Mutations in a minibinder against snaclec bothrojaracin subunit alpha

The target was snaclec bothrojaracin subunit alpha from Bothrops jararaca: DCPSDWSSHEGHCYKFFQQKMNWADAERFCSEQAKGGHLVSFQSDGETDFVVNLVTEKIQSTDLYAWIGLRVQNKEKQCSSKWSDGSSVSYENVVGRTVKKCFALEKEQEFFVWINIYCGQQNPFVCKSPPP

The starting binder had the sequence: MSERQREYRDAMKLTREVLKATAGQGLSEEEIYEIVLAEKRRRGMPPSEADLRVVFAYAYNFAMIMAQ

In silico complex, binder last:
Amino acid sequence: DCPSDWSSHEGHCYKFFQQKMNWADAERFCSEQAKGGHLVSFQSDGETDFVVNLVTEKIQSTDLYAWIGLRVQNKEKQCSSKWSDGSSVSYENVVGRTVKKCFALEKEQEFFVWINIYCGQQNPFVCKSPPP
Amino acid sequence: MSERQREYRDAMKLTREVLKATAGQGLSEEEIYEIVLAEKRRRGMPPSEADLRVVFAYAYNFAMIMAQ
């Protein structure tokens, strides 16, 4: 059985945490709350529906995001794009693409869409752990 | 589940299907949106505000993930 205050779904345990943390701290927090704990991942539509319902029921109306366990790693080389005149896009645009590397569920799409945002932003989150 | 939530759920599931089916074709967000609407019509599903919002939000994120 899942721990107290955790919800069970298809053999895994889930808990929404209203405490706002950046992505890395939230991920570490999940590992400290349960053996094998991580920020939530999604393997099916059914799991998605379950987690979205959990977030919708628990999240405060003023919070726009909930962290999930997806983060894009930096590459050593930056991709560049070109302006219509053939010139390269400025350095600031390329660096900007690397600053929004962490994913959250966003209230605007009723928490069904994974949106990339700044990893340092402090948001509530969902932890997922395997069965005890 | 509210009607708004169902609209977003349906839009997201269909958009994911379309993005998977058209992966690698270099389609624009507008082209993906048109395919989603065409598929809804084929299935007898009504369009909703969620279709546009989900396609543009999700297609951008999908491209961002693939670029890494």

Every structure and binding outcome described here was predicted by computation, and none was measured.

The first mutant combined R9D in helix 1 of the binder with Y58L in helix 3, and was predicted to bind far more weakly. R9 had formed a salt bridge with target D49 and rested against target F112, while Y58 had touched target V113. The mutant could not be placed reliably, perhaps because aspartate set one negative charge beside another. The starting design remained the template, the best design so far and the basis of the next mutant.

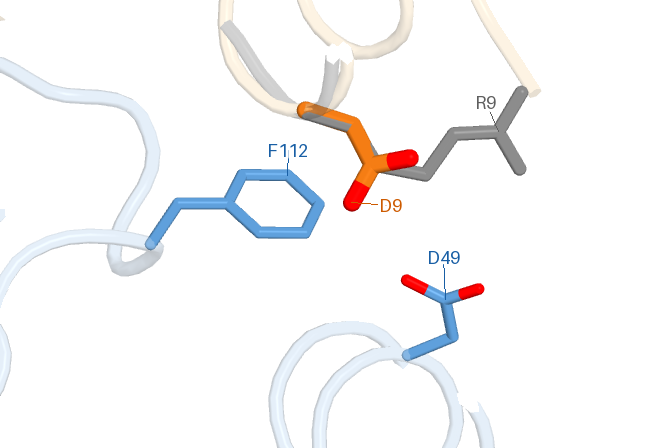
R9D laid onto the earlier pose, with the old side chain gray, the new one orange and target D49 and F112 blue. Here and below, any dashes link polar atoms that lie close in one sampled model; the description keeps to bonds found in a majority of the models.

Predicted affinity rose with Y8F and K13H, both in helix 1. Without its hydroxyl, the ring at position 8 still lay against target Q109 and E110 and also reached F112, a suitably nonpolar partner. H13 kept the lysine's contact with target D45 and added a hydrogen bond to target D49. The binder shifted, losing the salt bridges made by its R4 and R53. Both mutations entered the template.

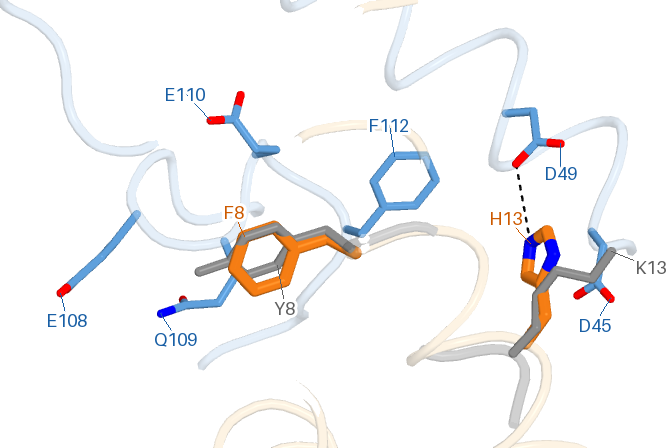
Y8F and K13H with target D45, D49, Q109, E110 and F112.

F8N, R9E and Y58G together sent computed binding sharply down. No dependable pose emerged. The mutations removed the rings that had covered target Q109, E110, F112, V113 and I115, and replaced the partner of target D49 with an acid, so lost packing and charge repulsion were both plausible causes.

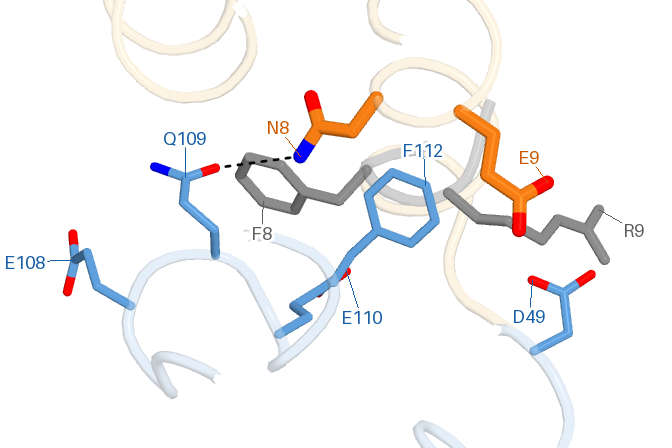
F8N and R9E with target D49, Q109, E110 and F112.

A mutant carrying M1F, A50E and Y58I was predicted to bind more tightly. At the binder's N terminus, methionine had touched only target F112, whereas the broader phenylalanine also covered target D49 and N53. I58 preserved the tyrosine's contacts with target Q109, V113 and I115, and E50 in helix 3 made no lasting contact. The added packing of F1 was the likeliest explanation, although it was not tested alone. All three mutations were kept.

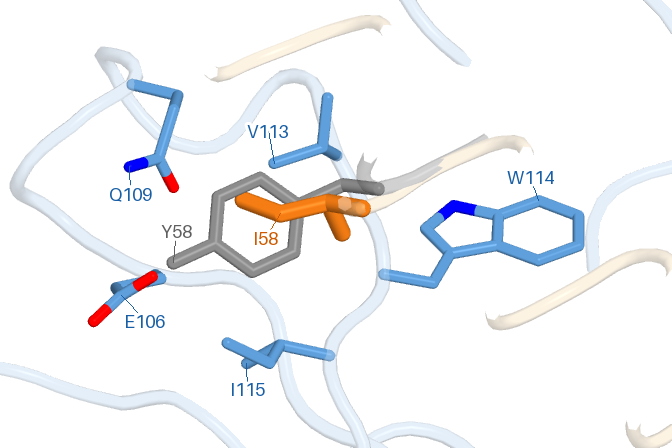
Y58I with target Q109, V113 and I115.

S2T and A57P were predicted to weaken binding. Neither position held a stable contact before or after, but binder I58 lost target Q109 and I115, and binder I65 lost target N116. Proline lacks a backbone amide hydrogen and may have distorted helix 3.

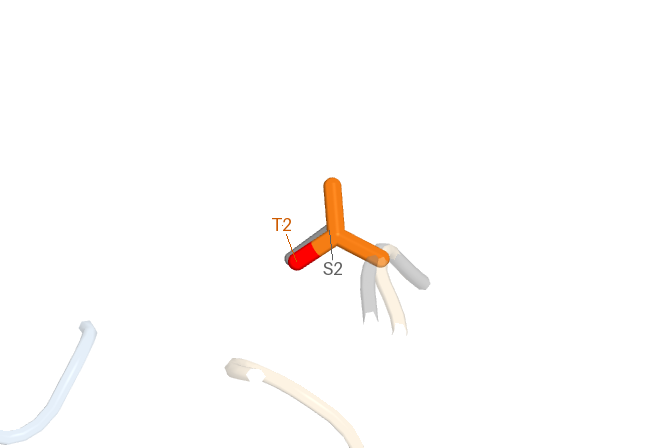
S2T, with no target residue close enough to be drawn.

With F8S and V54Y, predicted affinity fell steeply. F8 had lain against target Q109 and E110, but the small serine reached only E110. In helix 3, Y54 packed against target Q109 and V113, where valine had merely grazed Q109. The pose shifted, and the added packing apparently could not replace the ring at position 8.

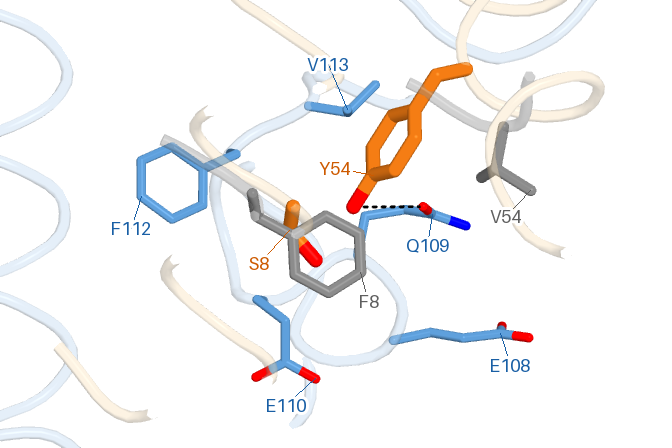
F8S and V54Y with target Q109, E110 and V113.

Pairing F8N with M12L was predicted to diminish binding greatly. The model gave no trustworthy placement for this mutant. Because M12 had only brushed target F112 and V113, removal of the ring from target Q109 and E110 seemed the more probable cause.

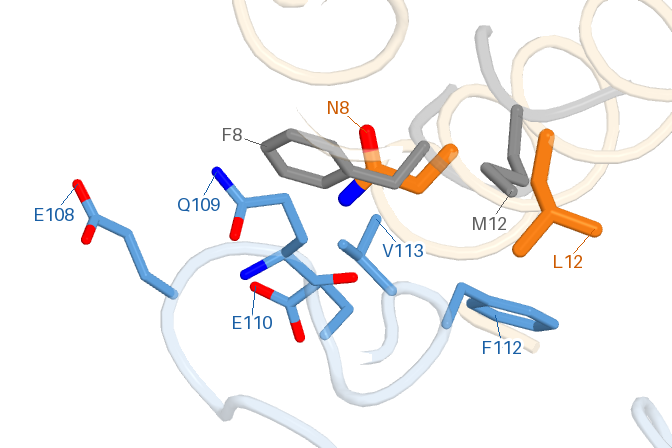
F8N and M12L with target Q109, E110, F112 and V113.

Computed binding went far down with F8K and H13N. In a shifted pose, K8 still touched target Q109 and E110 and even hydrogen-bonded to Q109, while N13 nearly lost the histidine's contact with target D45. A flexible, charged chain appeared a poor substitute for the ring, even beside an acidic loop, though H13N may have shared the cost.

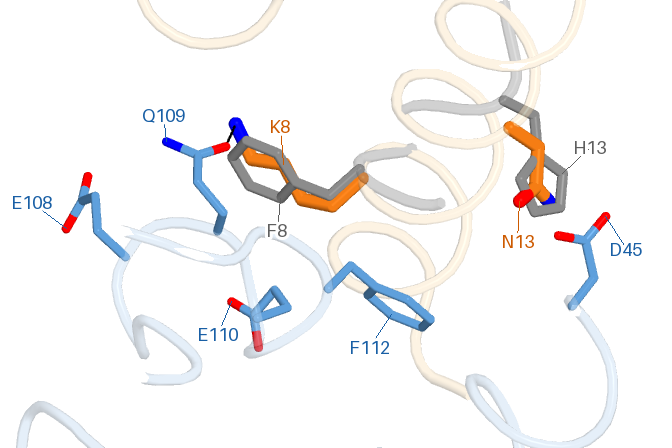
F8K and H13N with target D45, Q109 and E110.

M12A and Y60R were predicted to strengthen binding, and both joined the template. A12 only skimmed target F112, much as methionine had, and position 60 in helix 3 had no persistent contact in either form. The binder moved, however, so that R4 gained a salt bridge to target E110 and a hydrogen bond to the backbone of target E108, and F8 reached target F112. Binder Q5 gave up its hydrogen bond to target T56. The smaller residue at position 12 may have let helix 1 settle differently.

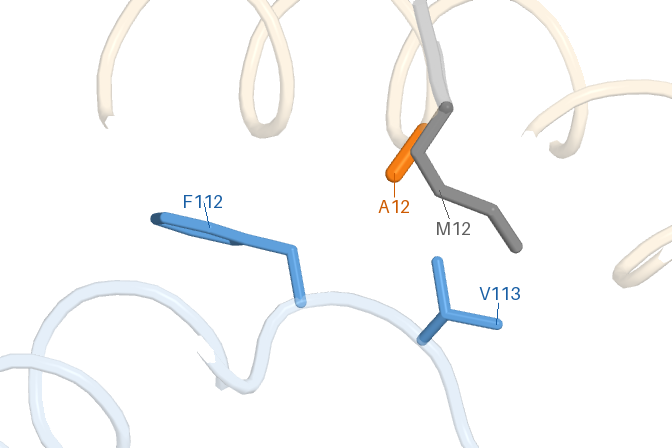
M12A with target F112 and V113.

The mutant with F1M, E34R and N61Q was predicted to bind more weakly. M1 retained only faint contact with target N53 and F112 and lost target D49. In helix 3, N61 had packed against target F103 and hydrogen-bonded to the backbone of target W114, whereas glutamine, one methylene longer, made only glancing contacts. Position 34 in helix 2 engaged nothing steadily, which made the other two mutations the likelier causes.

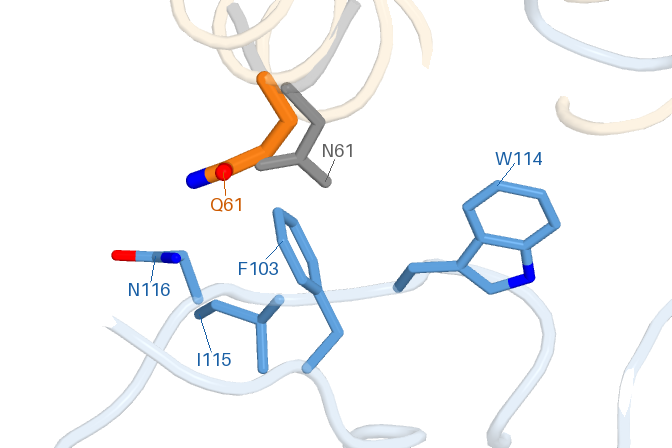
N61Q with target F103, W114, I115 and N116, the old binder laid onto the new pose.

V54Y and I65Y produced a large fall in predicted affinity. Y54 scarcely met target Q109 and V113, although valine had packed against V113, and Y65 simply kept the isoleucine's contact with target L70. Elsewhere, binder F8 lost target F112 and binder R9 lost its salt bridge to target D49. The bulky rings on helix 3 may have disturbed the seating of helix 1.

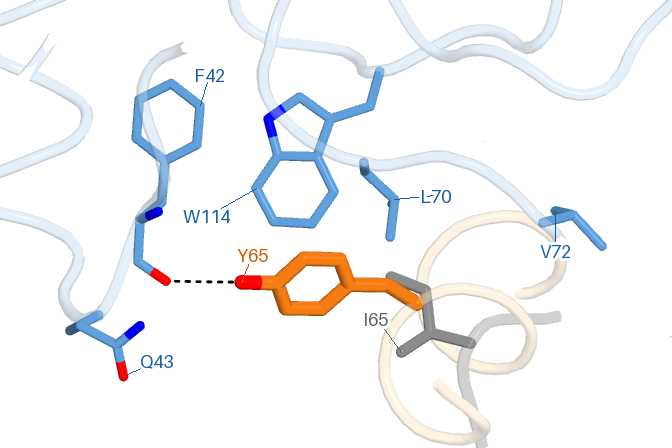
I65Y with target L70, V72 and W114.

The reversions F8Y and H13K were predicted to diminish binding. Y8 retained the ring's contacts and added a hydrogen bond to the backbone of target E108. K13, however, touched only target D45, whereas histidine had hydrogen-bonded to target D45 and D49 and also lain against T48 and F112. This suggested that the compact imidazole suited the acidic patch better than a simple positive charge.

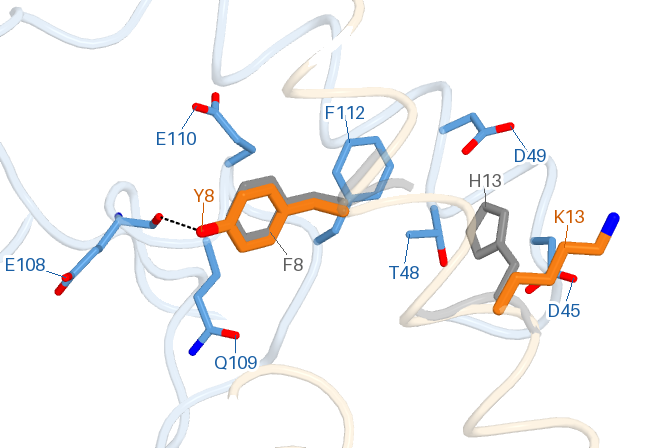
F8Y and H13K with target D45, T48, D49, E108 and F112.

Computed binding went up with E34R and N61R, which were carried forward. R61 lost the asparagine's hydrogen bond to the backbone of target W114, but it kept target F103, reached I115 and hydrogen-bonded to N116. Binder I65 also gained target F103. Arginine's long aliphatic stem and polar tip probably suited this mixed surface. R34 again made no stable contact, although an indirect contribution could not be excluded.

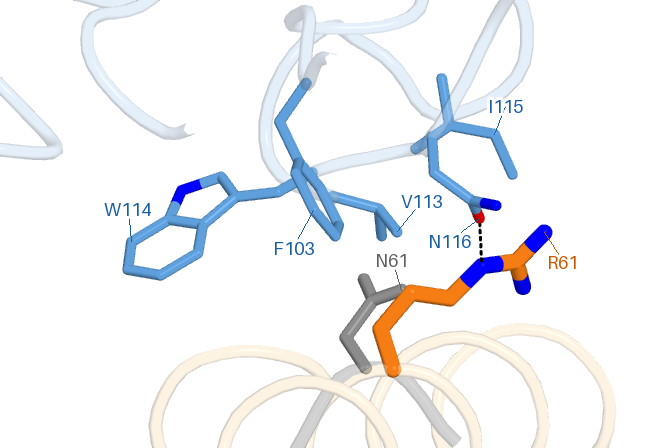
N61R with target F103, W114, I115 and N116.

H13L, A57L and R61N lowered predicted affinity. L13 still touched target D45, but could not form the histidine's hydrogen bonds and lost target T48 and F112. N61 returned to the backbone of target W114 at the expense of I115 and N116. L57 packed against target I115, where alanine had made only light contacts nearby, but this seemingly did not offset the losses.

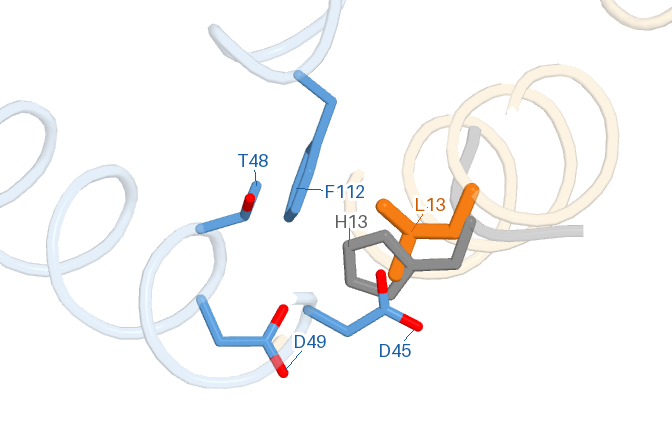
H13L with target D45, T48, D49 and F112.

A mutant bearing R9K and I65N was predicted to bind much more weakly. K9 kept the arginine's contacts with target D49 and F112, but N65 left target L70 and F103 for V95. Binder R61 lost target I115 and N116, while binder R16 met target Y91 and E92. A polar amide at position 65 may have released the end of helix 3 from its hydrophobic patch, though the effect of R9K was not separated.

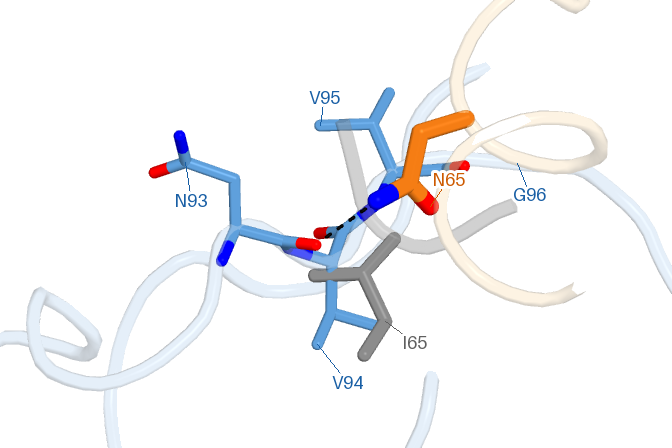
I65N with target N93, V94, V95 and G96, the old binder laid onto the new pose.

R16K and R53Y were predicted to weaken binding. In helix 1, K16 exchanged the arginine's hydrogen bond to the backbone of target F112 for a salt bridge with target D45. In helix 3, Y53 exchanged a salt bridge with target E108 for packing against target Q109. Other contacts were gained elsewhere, so the contacts did not clearly explain the result.

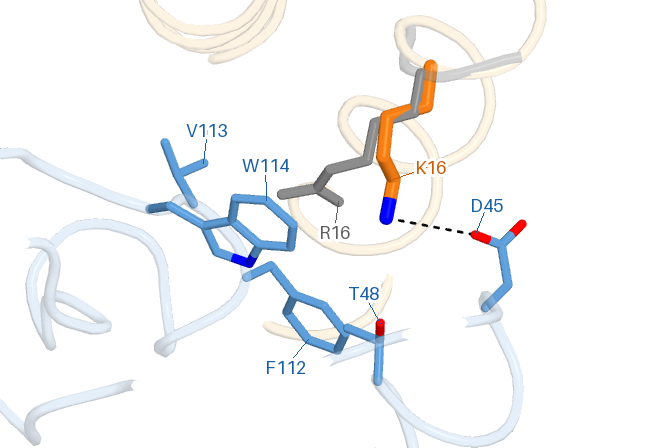
R16K with target D45 and F112.

The best design overall was therefore the template carrying M1F, Y8F, M12A, K13H, E34R, A50E, Y58I, Y60R and N61R. Its interface was modelled with confidence, and it was predicted to bind far more tightly than the starting design. Its sequence was: FSERQREFRDAAHLTREVLKATAGQGLSEEEIYRIVLAEKRRRGMPPSEEDLRVVFAIARRFAMIMAQ

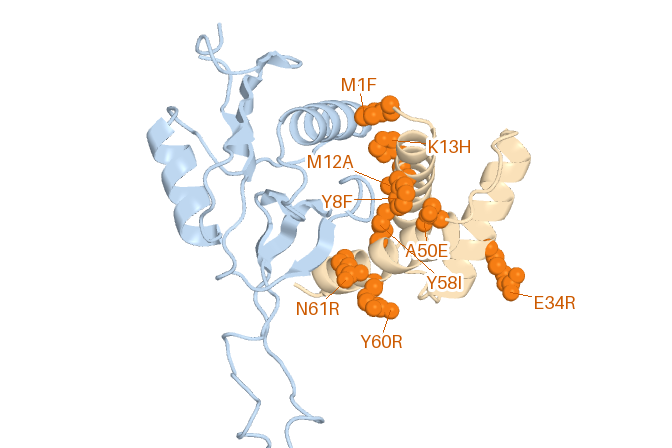
The final complex, with the target pale blue, the binder pale orange and side chains that differ from the start as orange spheres.

Because every mutant combined mutations, the preferences at single positions remained inferences. At the binder's N terminus and along helix 1, the predictions favored phenylalanine at position 1, against target D49, V52, N53 and F112, and at position 8, against target Q109 and E110. They also favored arginine at 9 beside target D49, a small residue at 12, and histidine at 13 to bridge target D45 and D49. Binder R4, R16 and R53 supplied polar contacts to the target loop spanning E108 to F112.

Along helix 3, the predictions favored a hydrophobic residue such as isoleucine at 58 against target V113, arginine at 61 across target F103, I115 and N116, and isoleucine at 65 on target L70 and F103. They argued against small or polar replacements for the ring at 8, acids at 9, proline at 57, tyrosine at 54, and either a bulky ring or a polar amide at 65.